The target is a plasmid stabilization protein, or possibly one domain of it. Its site consists mainly of helices, with neighboring strands and a short loop.

Target sequence: MTYELTWSRQAKRAITHDLPEAVAAACLEFVLGPLRDNPHRVGKALRPPLDGLHSARRGEFRVVYAIDDGRVRIHLIDIRHRRDAYRSR

The binder is a nanobody, starting from this sequence: QLQLVESGGGLVQPGGSLRLSCEASGFLVSLNSMAWYRQAPGKQRELVAFIVSAGNVTYADSVKGRFTISRDNAKNTVYLQMNSLRPEDTAIYYCAKVEATGPEYAKIYWGKGTPVTVSS

This is the structural model for those sequences.
Amino acid sequence: MTYELTWSRQAKRAITHDLPEAVAAACLEFVLGPLRDNPHRVGKALRPPLDGLHSARRGEFRVVYAIDDGRVRIHLIDIRHRRDAYRSR
Amino acid sequence: QLQLVESGGGLVQPGGSLRLSCEASGFLVSLNSMAWYRQAPGKQRELVAFIVSAGNVTYADSVKGRFTISRDNAKNTVYLQMNSLRPEDTAIYYCAKVEATGPEYAKIYWGKGTPVTVSS
Repeated sequence: MTYELTWSRQAKRAITHDLPEAVAAACLEFVLGPLRDNPHRVGKALRPPLDGLHSARRGEFRVVYAIDDGRVRIHLIDIRHRRDAYRSR
Repeated sequence: QLQLVESGGGLVQPGGSLRLSCEASGFLVSLNSMAWYRQAPGKQRELVAFIVSAGNVTYADSVKGRFTISRDNAKNTVYLQMNSLRPEDTAIYYCAKVEATGPEYAKIYWGKGTPVTVSS
């Protein structure tokens, strides 16, 4: 079963502008492939207050998304580069 | 042995159309992710269009509705159909093969680029 993707404005901006090219390309490979094919397996459900959403990490990026099994759709909400050095400050 | 040869660039008037071609050798375009990027003078290189091996595509917002990425697997070639061209589309356009090398990064193999100028 292959899910249709939809994109928030932030997620699209991340892959076209904000992420480094190599990271954005890896993110595109993931979201247009494994995530689209099996969104329940490639990430994990988030806890409140983000219940109903999922998160997947792949190396240098994290994708937050919602699954609509009834419509066979995934909405990509947030894509961020992992900047643990910045975050740990 | 891996090669990406872009062609079809040139000078075109605003509102015009152009089709870029990227002929690949050393790998099959049908089994790989392929992309078009562009770089205008003095600007950062940006993604224009991306197609995965399964055929799913995405576009930069600035070109959506005007540009179409496609491929002809029998010719091992990727295309970018560019319609309703604007002066801001002026750039060197690069074909790219994208190879996922694990969860950390994709490796990007770049073509030489083909210049496109949109000017009256």

All structures and binding effects described here are computed, not measured. Residues are numbered sequentially along each chain, without an antibody numbering scheme.

## Step 1: Position 105

The starting design has no reliably modelled pose, so the partners of its CDR3 residue Tyr105 are unknown. What does aspartate in place of Tyr105 do?

Result: It comes out behind in the prediction, and tyrosine stays. The pose remains uncertain, so contacts cannot explain why.

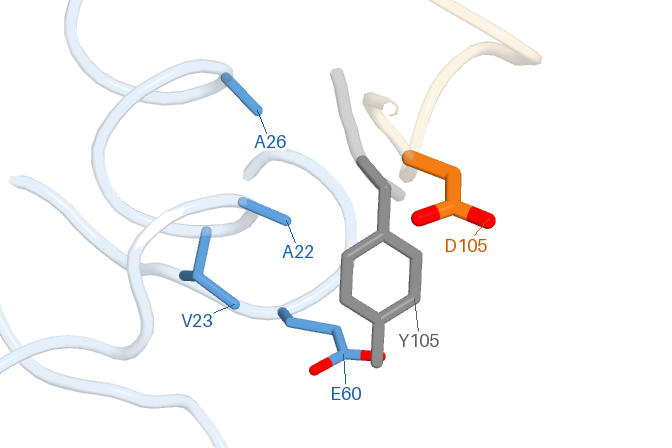
Aspartate (orange) in place of Tyr105 (gray), with target Ala22, Val23, Ala26 and Glu60 (blue). In every panel, a dashed line is a polar contact in that particular model; a bond that most other predictions lack is treated as absent in the text.

## Step 2: Position 100

Ala100, also in CDR3, likewise has no dependable contacts to guide us. How does arginine fare in its place?

Result: The replacement is predicted to stabilize the complex and is carried forward. Arg100 makes no consistent target contact here, leaving the reason open.

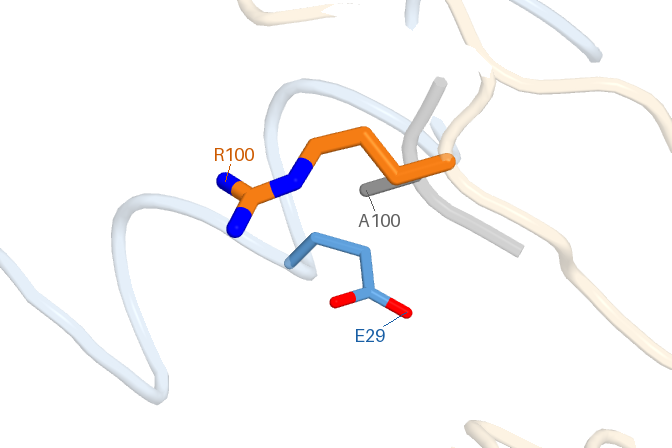
Arginine in place of Ala100, with target Glu29.

## Step 3: Position 50

In the best design so far, Phe50 of CDR2 rests against target Ala25, Leu28 and Glu29. What happens with leucine in its place?

Result: The variant falls far behind in the prediction and is dropped. It can no longer be placed reliably on the target, suggesting that the broad ring helps seat the binder.

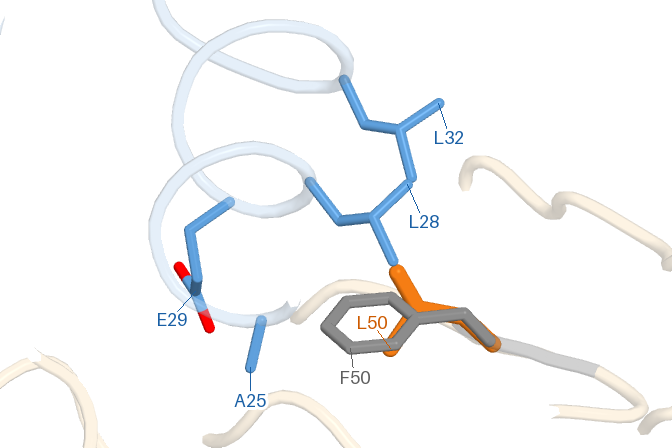
Leucine in place of Phe50, overlaid on the earlier pose, with target Ala25, Leu28, Glu29 and Leu32.

## Step 4: Position 58

Thr58 of CDR2 hydrogen-bonds to target Lys12 and touches target Leu32. What about phenylalanine in place of Thr58, trading a hydroxyl for a ring?

Result: This is predicted to stabilize the complex greatly, and it joins Arg100 in the best design so far. Phe58 lies against target Trp7, Lys12, Ile15, Thr16 and Leu28. Covering this largely nonpolar patch probably outweighs the hydrogen bonds to Lys12 lost from Thr58 and the backbone of binder Tyr59.

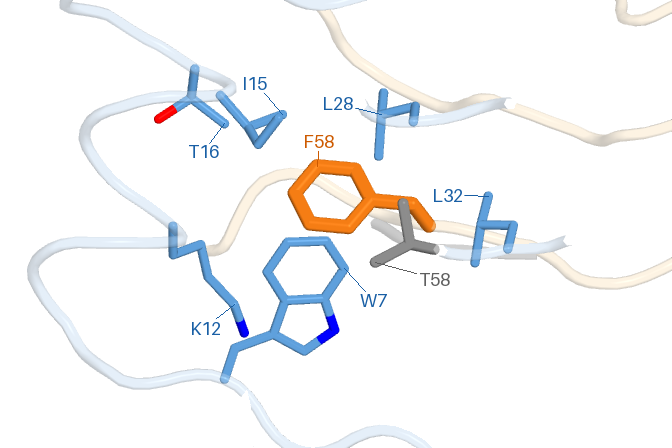
Phenylalanine in place of Thr58, with target Trp7, Lys12, Ile15, Thr16, Leu28 and Leu32.

## Step 5: Position 58

Binder Phe58 now covers that patch around target Trp7 and Ile15. How does methionine, nonpolar but flexible, compare in its place?

Result: A large destabilization is predicted, so phenylalanine stays. Met58 reaches target Trp7, Lys12, Leu28 and Leu32 but misses Ile15 and Thr16. The patch seems to reward shape as well as hydrophobicity.

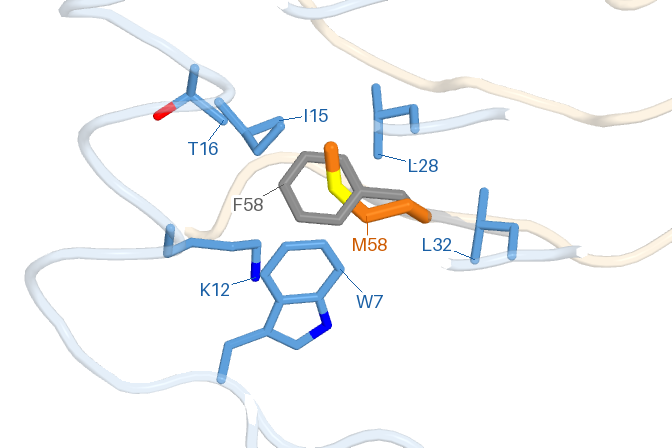
Methionine in place of Phe58, with target Trp7, Lys12, Ile15, Thr16, Leu28 and Leu32.

## Step 6: Position 104

Glu104 of CDR3 leans on Gly59 in the target's loop. What follows from glycine in place of Glu104?

Result: It comes out ahead in the prediction and is kept. Gly104 only grazes target Ala26 and Arg58 through Phe61, while binder Tyr105 gains contact with target Gly59 and Glu60. Removing bulk and negative charge near Glu60 may let the loops settle together.

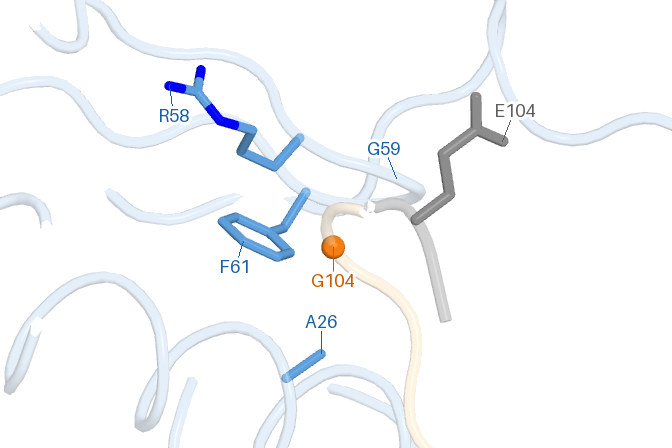
Glycine in place of Glu104, with target Ala26, Arg58, Gly59 and Phe61.

## Step 7: Position 98

Val98 of CDR3 touches target Ala25. What does the slightly larger isoleucine do in its place?

Result: The prediction is about level, and valine stays. Ile98 touches the same alanine, so its extra carbon apparently adds little.

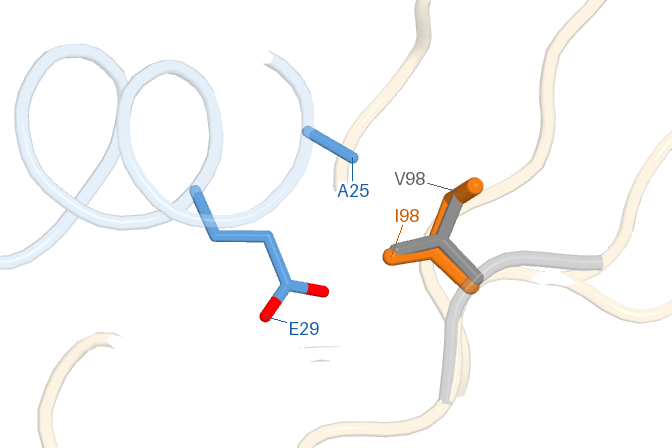
Isoleucine in place of Val98, with target Ala25 and Glu29.

## Step 8: Position 50

Binder Phe50 still meets target Ala25, Leu28 and Glu29. What if tyrosine takes its place, adding a hydroxyl?

Result: Predicted stability is essentially unchanged, and phenylalanine is retained. Tyr50 keeps those contacts and hydrogen-bonds to Glu29 and the backbone of Ala25. These bonds may only repay the cost of taking polar groups out of water.

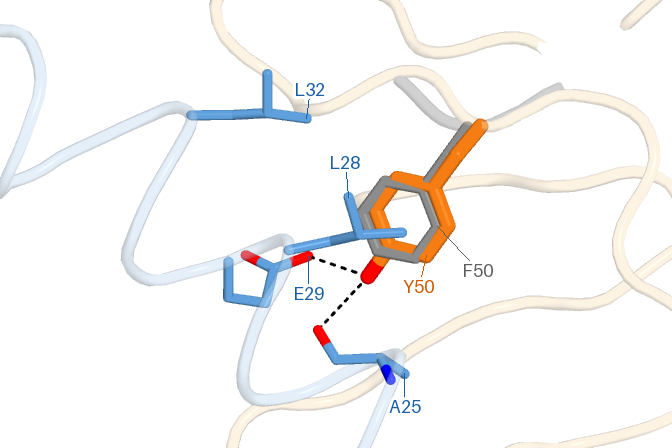
Tyrosine in place of Phe50, with target Ala25, Leu28, Glu29 and Leu32.

## Step 9: Position 50

And methionine in place of Phe50, whose ring spans that same stretch of target helix?

Result: It is predicted to destabilize the complex and is set aside. Met50 touches target Ala25 and Leu28 but loses Glu29. Together with leucine and tyrosine, this points to a preference for an aromatic ring.

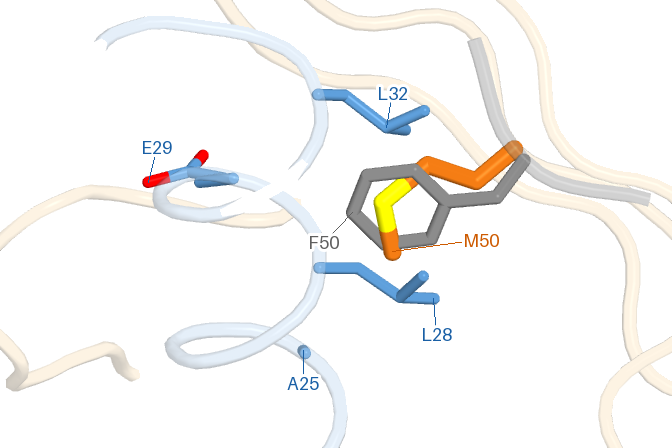
Methionine in place of Phe50, with target Ala25, Leu28, Glu29 and Leu32.

## Step 10: Position 56

Asn56 of CDR2 sits against target Leu32, hydrogen-bonding to its backbone and to target Arg36. How does valine fare in place of Asn56?

Result: The designs roughly tie in the prediction, so asparagine stays. Val56 touches both residues without hydrogen bonds, and nonpolar contact may make up the difference.

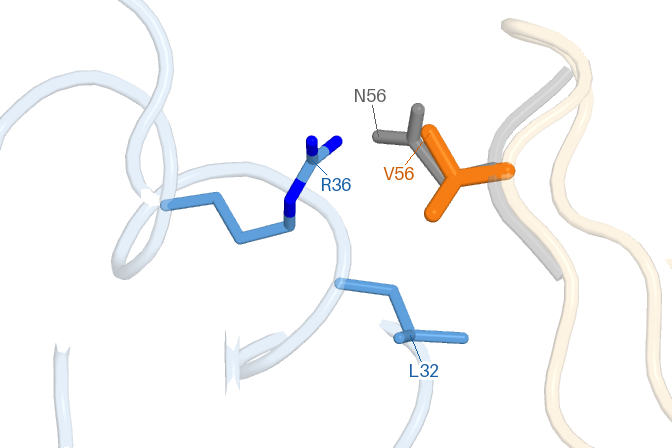
Valine in place of Asn56, with target Leu32 and Arg36.

## Step 11: Position 56

What about the much larger phenylalanine in place of Asn56, again giving up the bonds to target Leu32 and Arg36?

Result: The prediction hardly moves, and the replacement is not kept. Phe56 touches both residues and reaches target Thr2, so wider contact need not raise predicted stability.

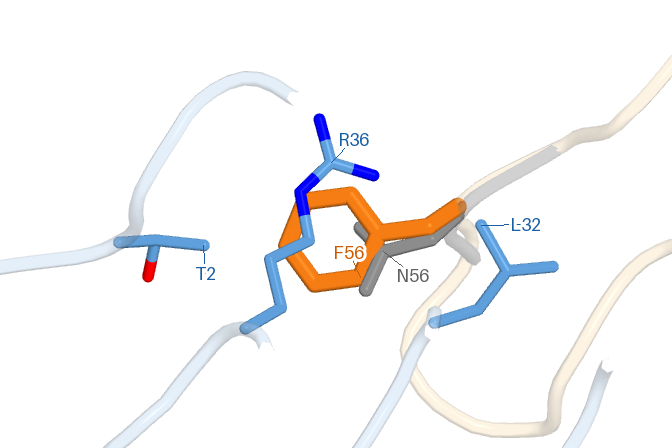
Phenylalanine in place of Asn56, with target Thr2, Leu32 and Arg36.

## Step 12: Position 33

Ser33 of CDR1 touches and hydrogen-bonds to target Glu29. What does lysine in place of Ser33 do beside this negative charge?

Result: It comes out behind in the prediction, and serine remains. Lys33 touches Glu29 with neither a hydrogen bond nor a salt bridge, and binder Phe50 trades contact with Glu29 for target Leu32. Lysine is probably too long to pair well here.

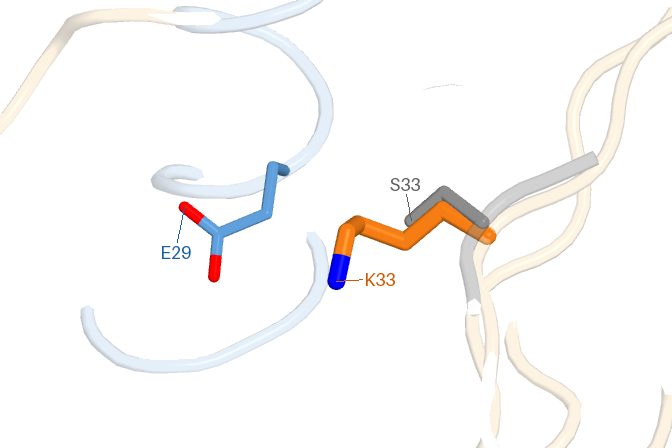
Lysine in place of Ser33, with target Glu29.

## Step 13: Position 52

Val52 of CDR2 rests on target Leu32. How does threonine, similar in shape but polar, compare in its place?

Result: No clear change is predicted, and valine stays. Thr52 still meets Leu32, suggesting that the shared branched shape suffices.

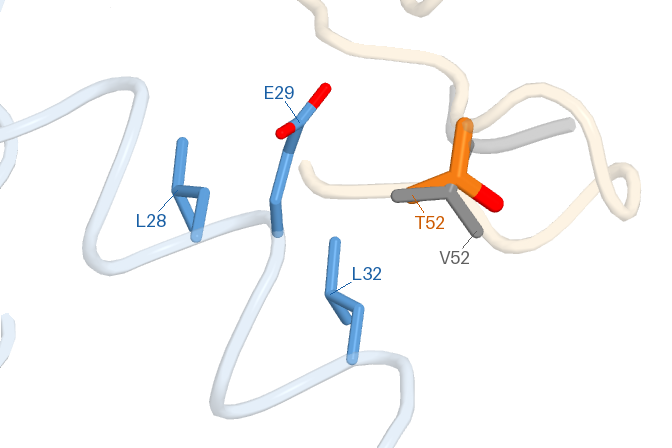
Threonine in place of Val52, with target Leu28, Glu29 and Leu32.

## Step 14: Position 56

The amide of binder Asn56 bonds to target Leu32 and Arg36. What happens with glutamine, a longer amide, in its place?

Result: It draws about level in the prediction and is not adopted. Gln56 keeps both neighbors but neither hydrogen bond, further evidence that those bonds are dispensable.

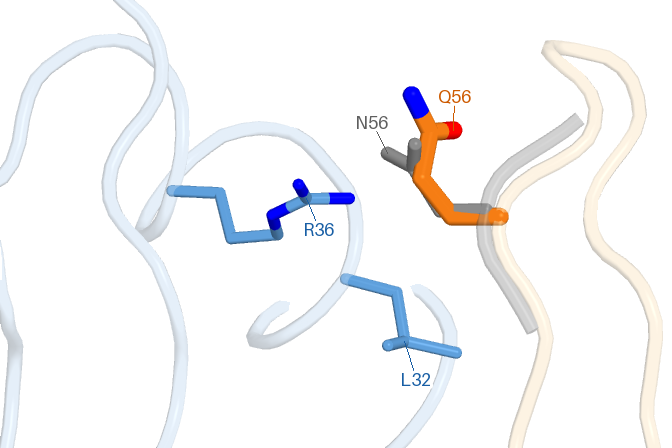
Glutamine in place of Asn56, with target Leu32 and Arg36.

## Step 15: Position 104

Binder Gly104 brushes target Ala26 and Arg58 through Phe61. What does alanine in place of Gly104 do?

Result: The added methyl group is predicted to destabilize the complex, so glycine stays. Ala104 touches target Glu60, but binder Tyr105 loses target Gly59 and binder Ile108 loses target Ala22. Since alanine and glutamate both trail glycine, space or backbone freedom probably matters beyond charge.

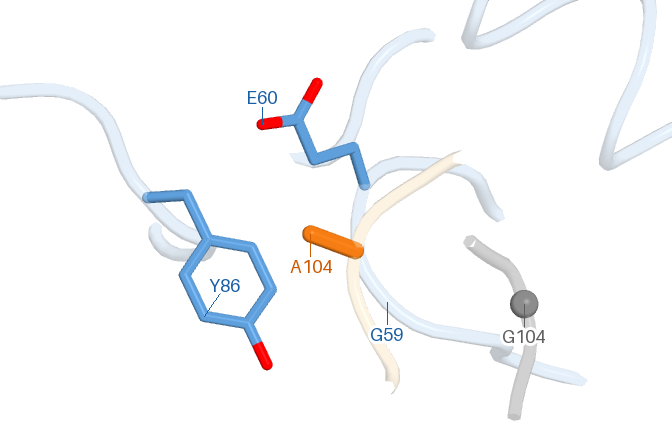
Alanine in place of Gly104, with the earlier binder overlaid on the new pose beside target Gly59, Glu60 and Tyr86.

## Step 16: Position 53

Ser53 of CDR2 has no lasting contact with the target. What about alanine in its place?

Result: The prediction is much the same, and serine remains. Ala53 also finds no consistent partner, which likely explains the indifference.

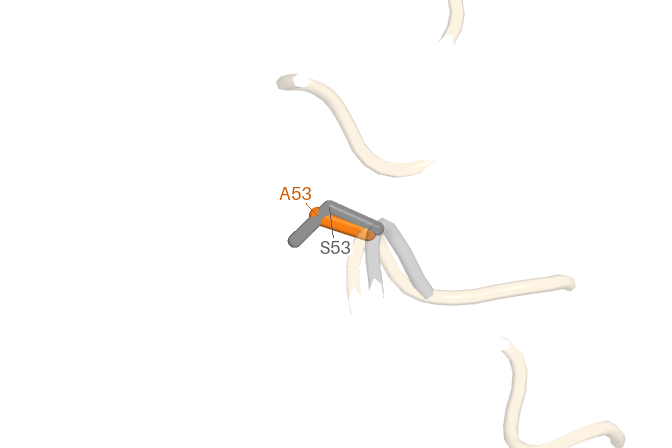
Alanine in place of Ser53, with no target residue near enough to show.

## What the predictions favor

The best design overall carries Phe58, Arg100 and Gly104. It comes out far ahead of the start in the prediction, with a confidently modelled interface.

Final sequence: QLQLVESGGGLVQPGGSLRLSCEASGFLVSLNSMAWYRQAPGKQRELVAFIVSAGNVFYADSVKGRFTISRDNAKNTVYLQMNSLRPEDTAIYYCAKVERTGPGYAKIYWGKGTPVTVSS

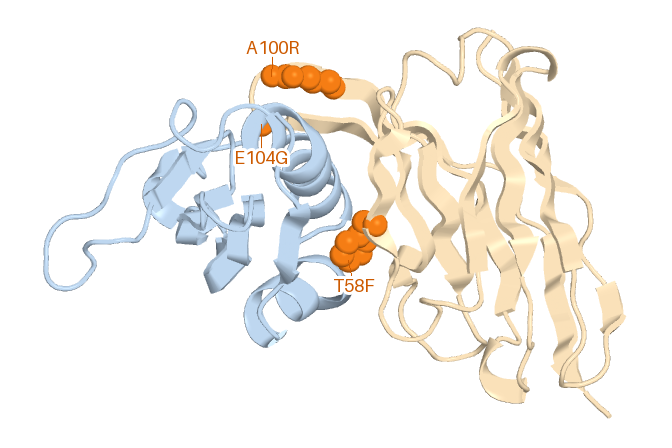
The final complex, with the target pale blue, the binder pale orange and the side chains that differ from the start as orange spheres.

So what does this target want? Above all, the predictions favor aromatic rings against its helices: phenylalanine at binder position 58, and phenylalanine or tyrosine at 50. They also favor glycine at 104 beside the target's loop, a small hydrogen-bonding serine at 33 and, for unclear reasons, arginine at 100.

The model also shows salt bridges from binder Arg45 to target Glu21 and from binder Asp61 to target Lys12, though no step tests them. Binder positions 52, 53 and 98 tolerate the conservative replacements tried, and 56 accepts quite different side chains. The predictions argue against leucine or methionine at 50, threonine or methionine at 58, lysine at 33, alanine or glutamate at 104, and aspartate in place of Tyr105.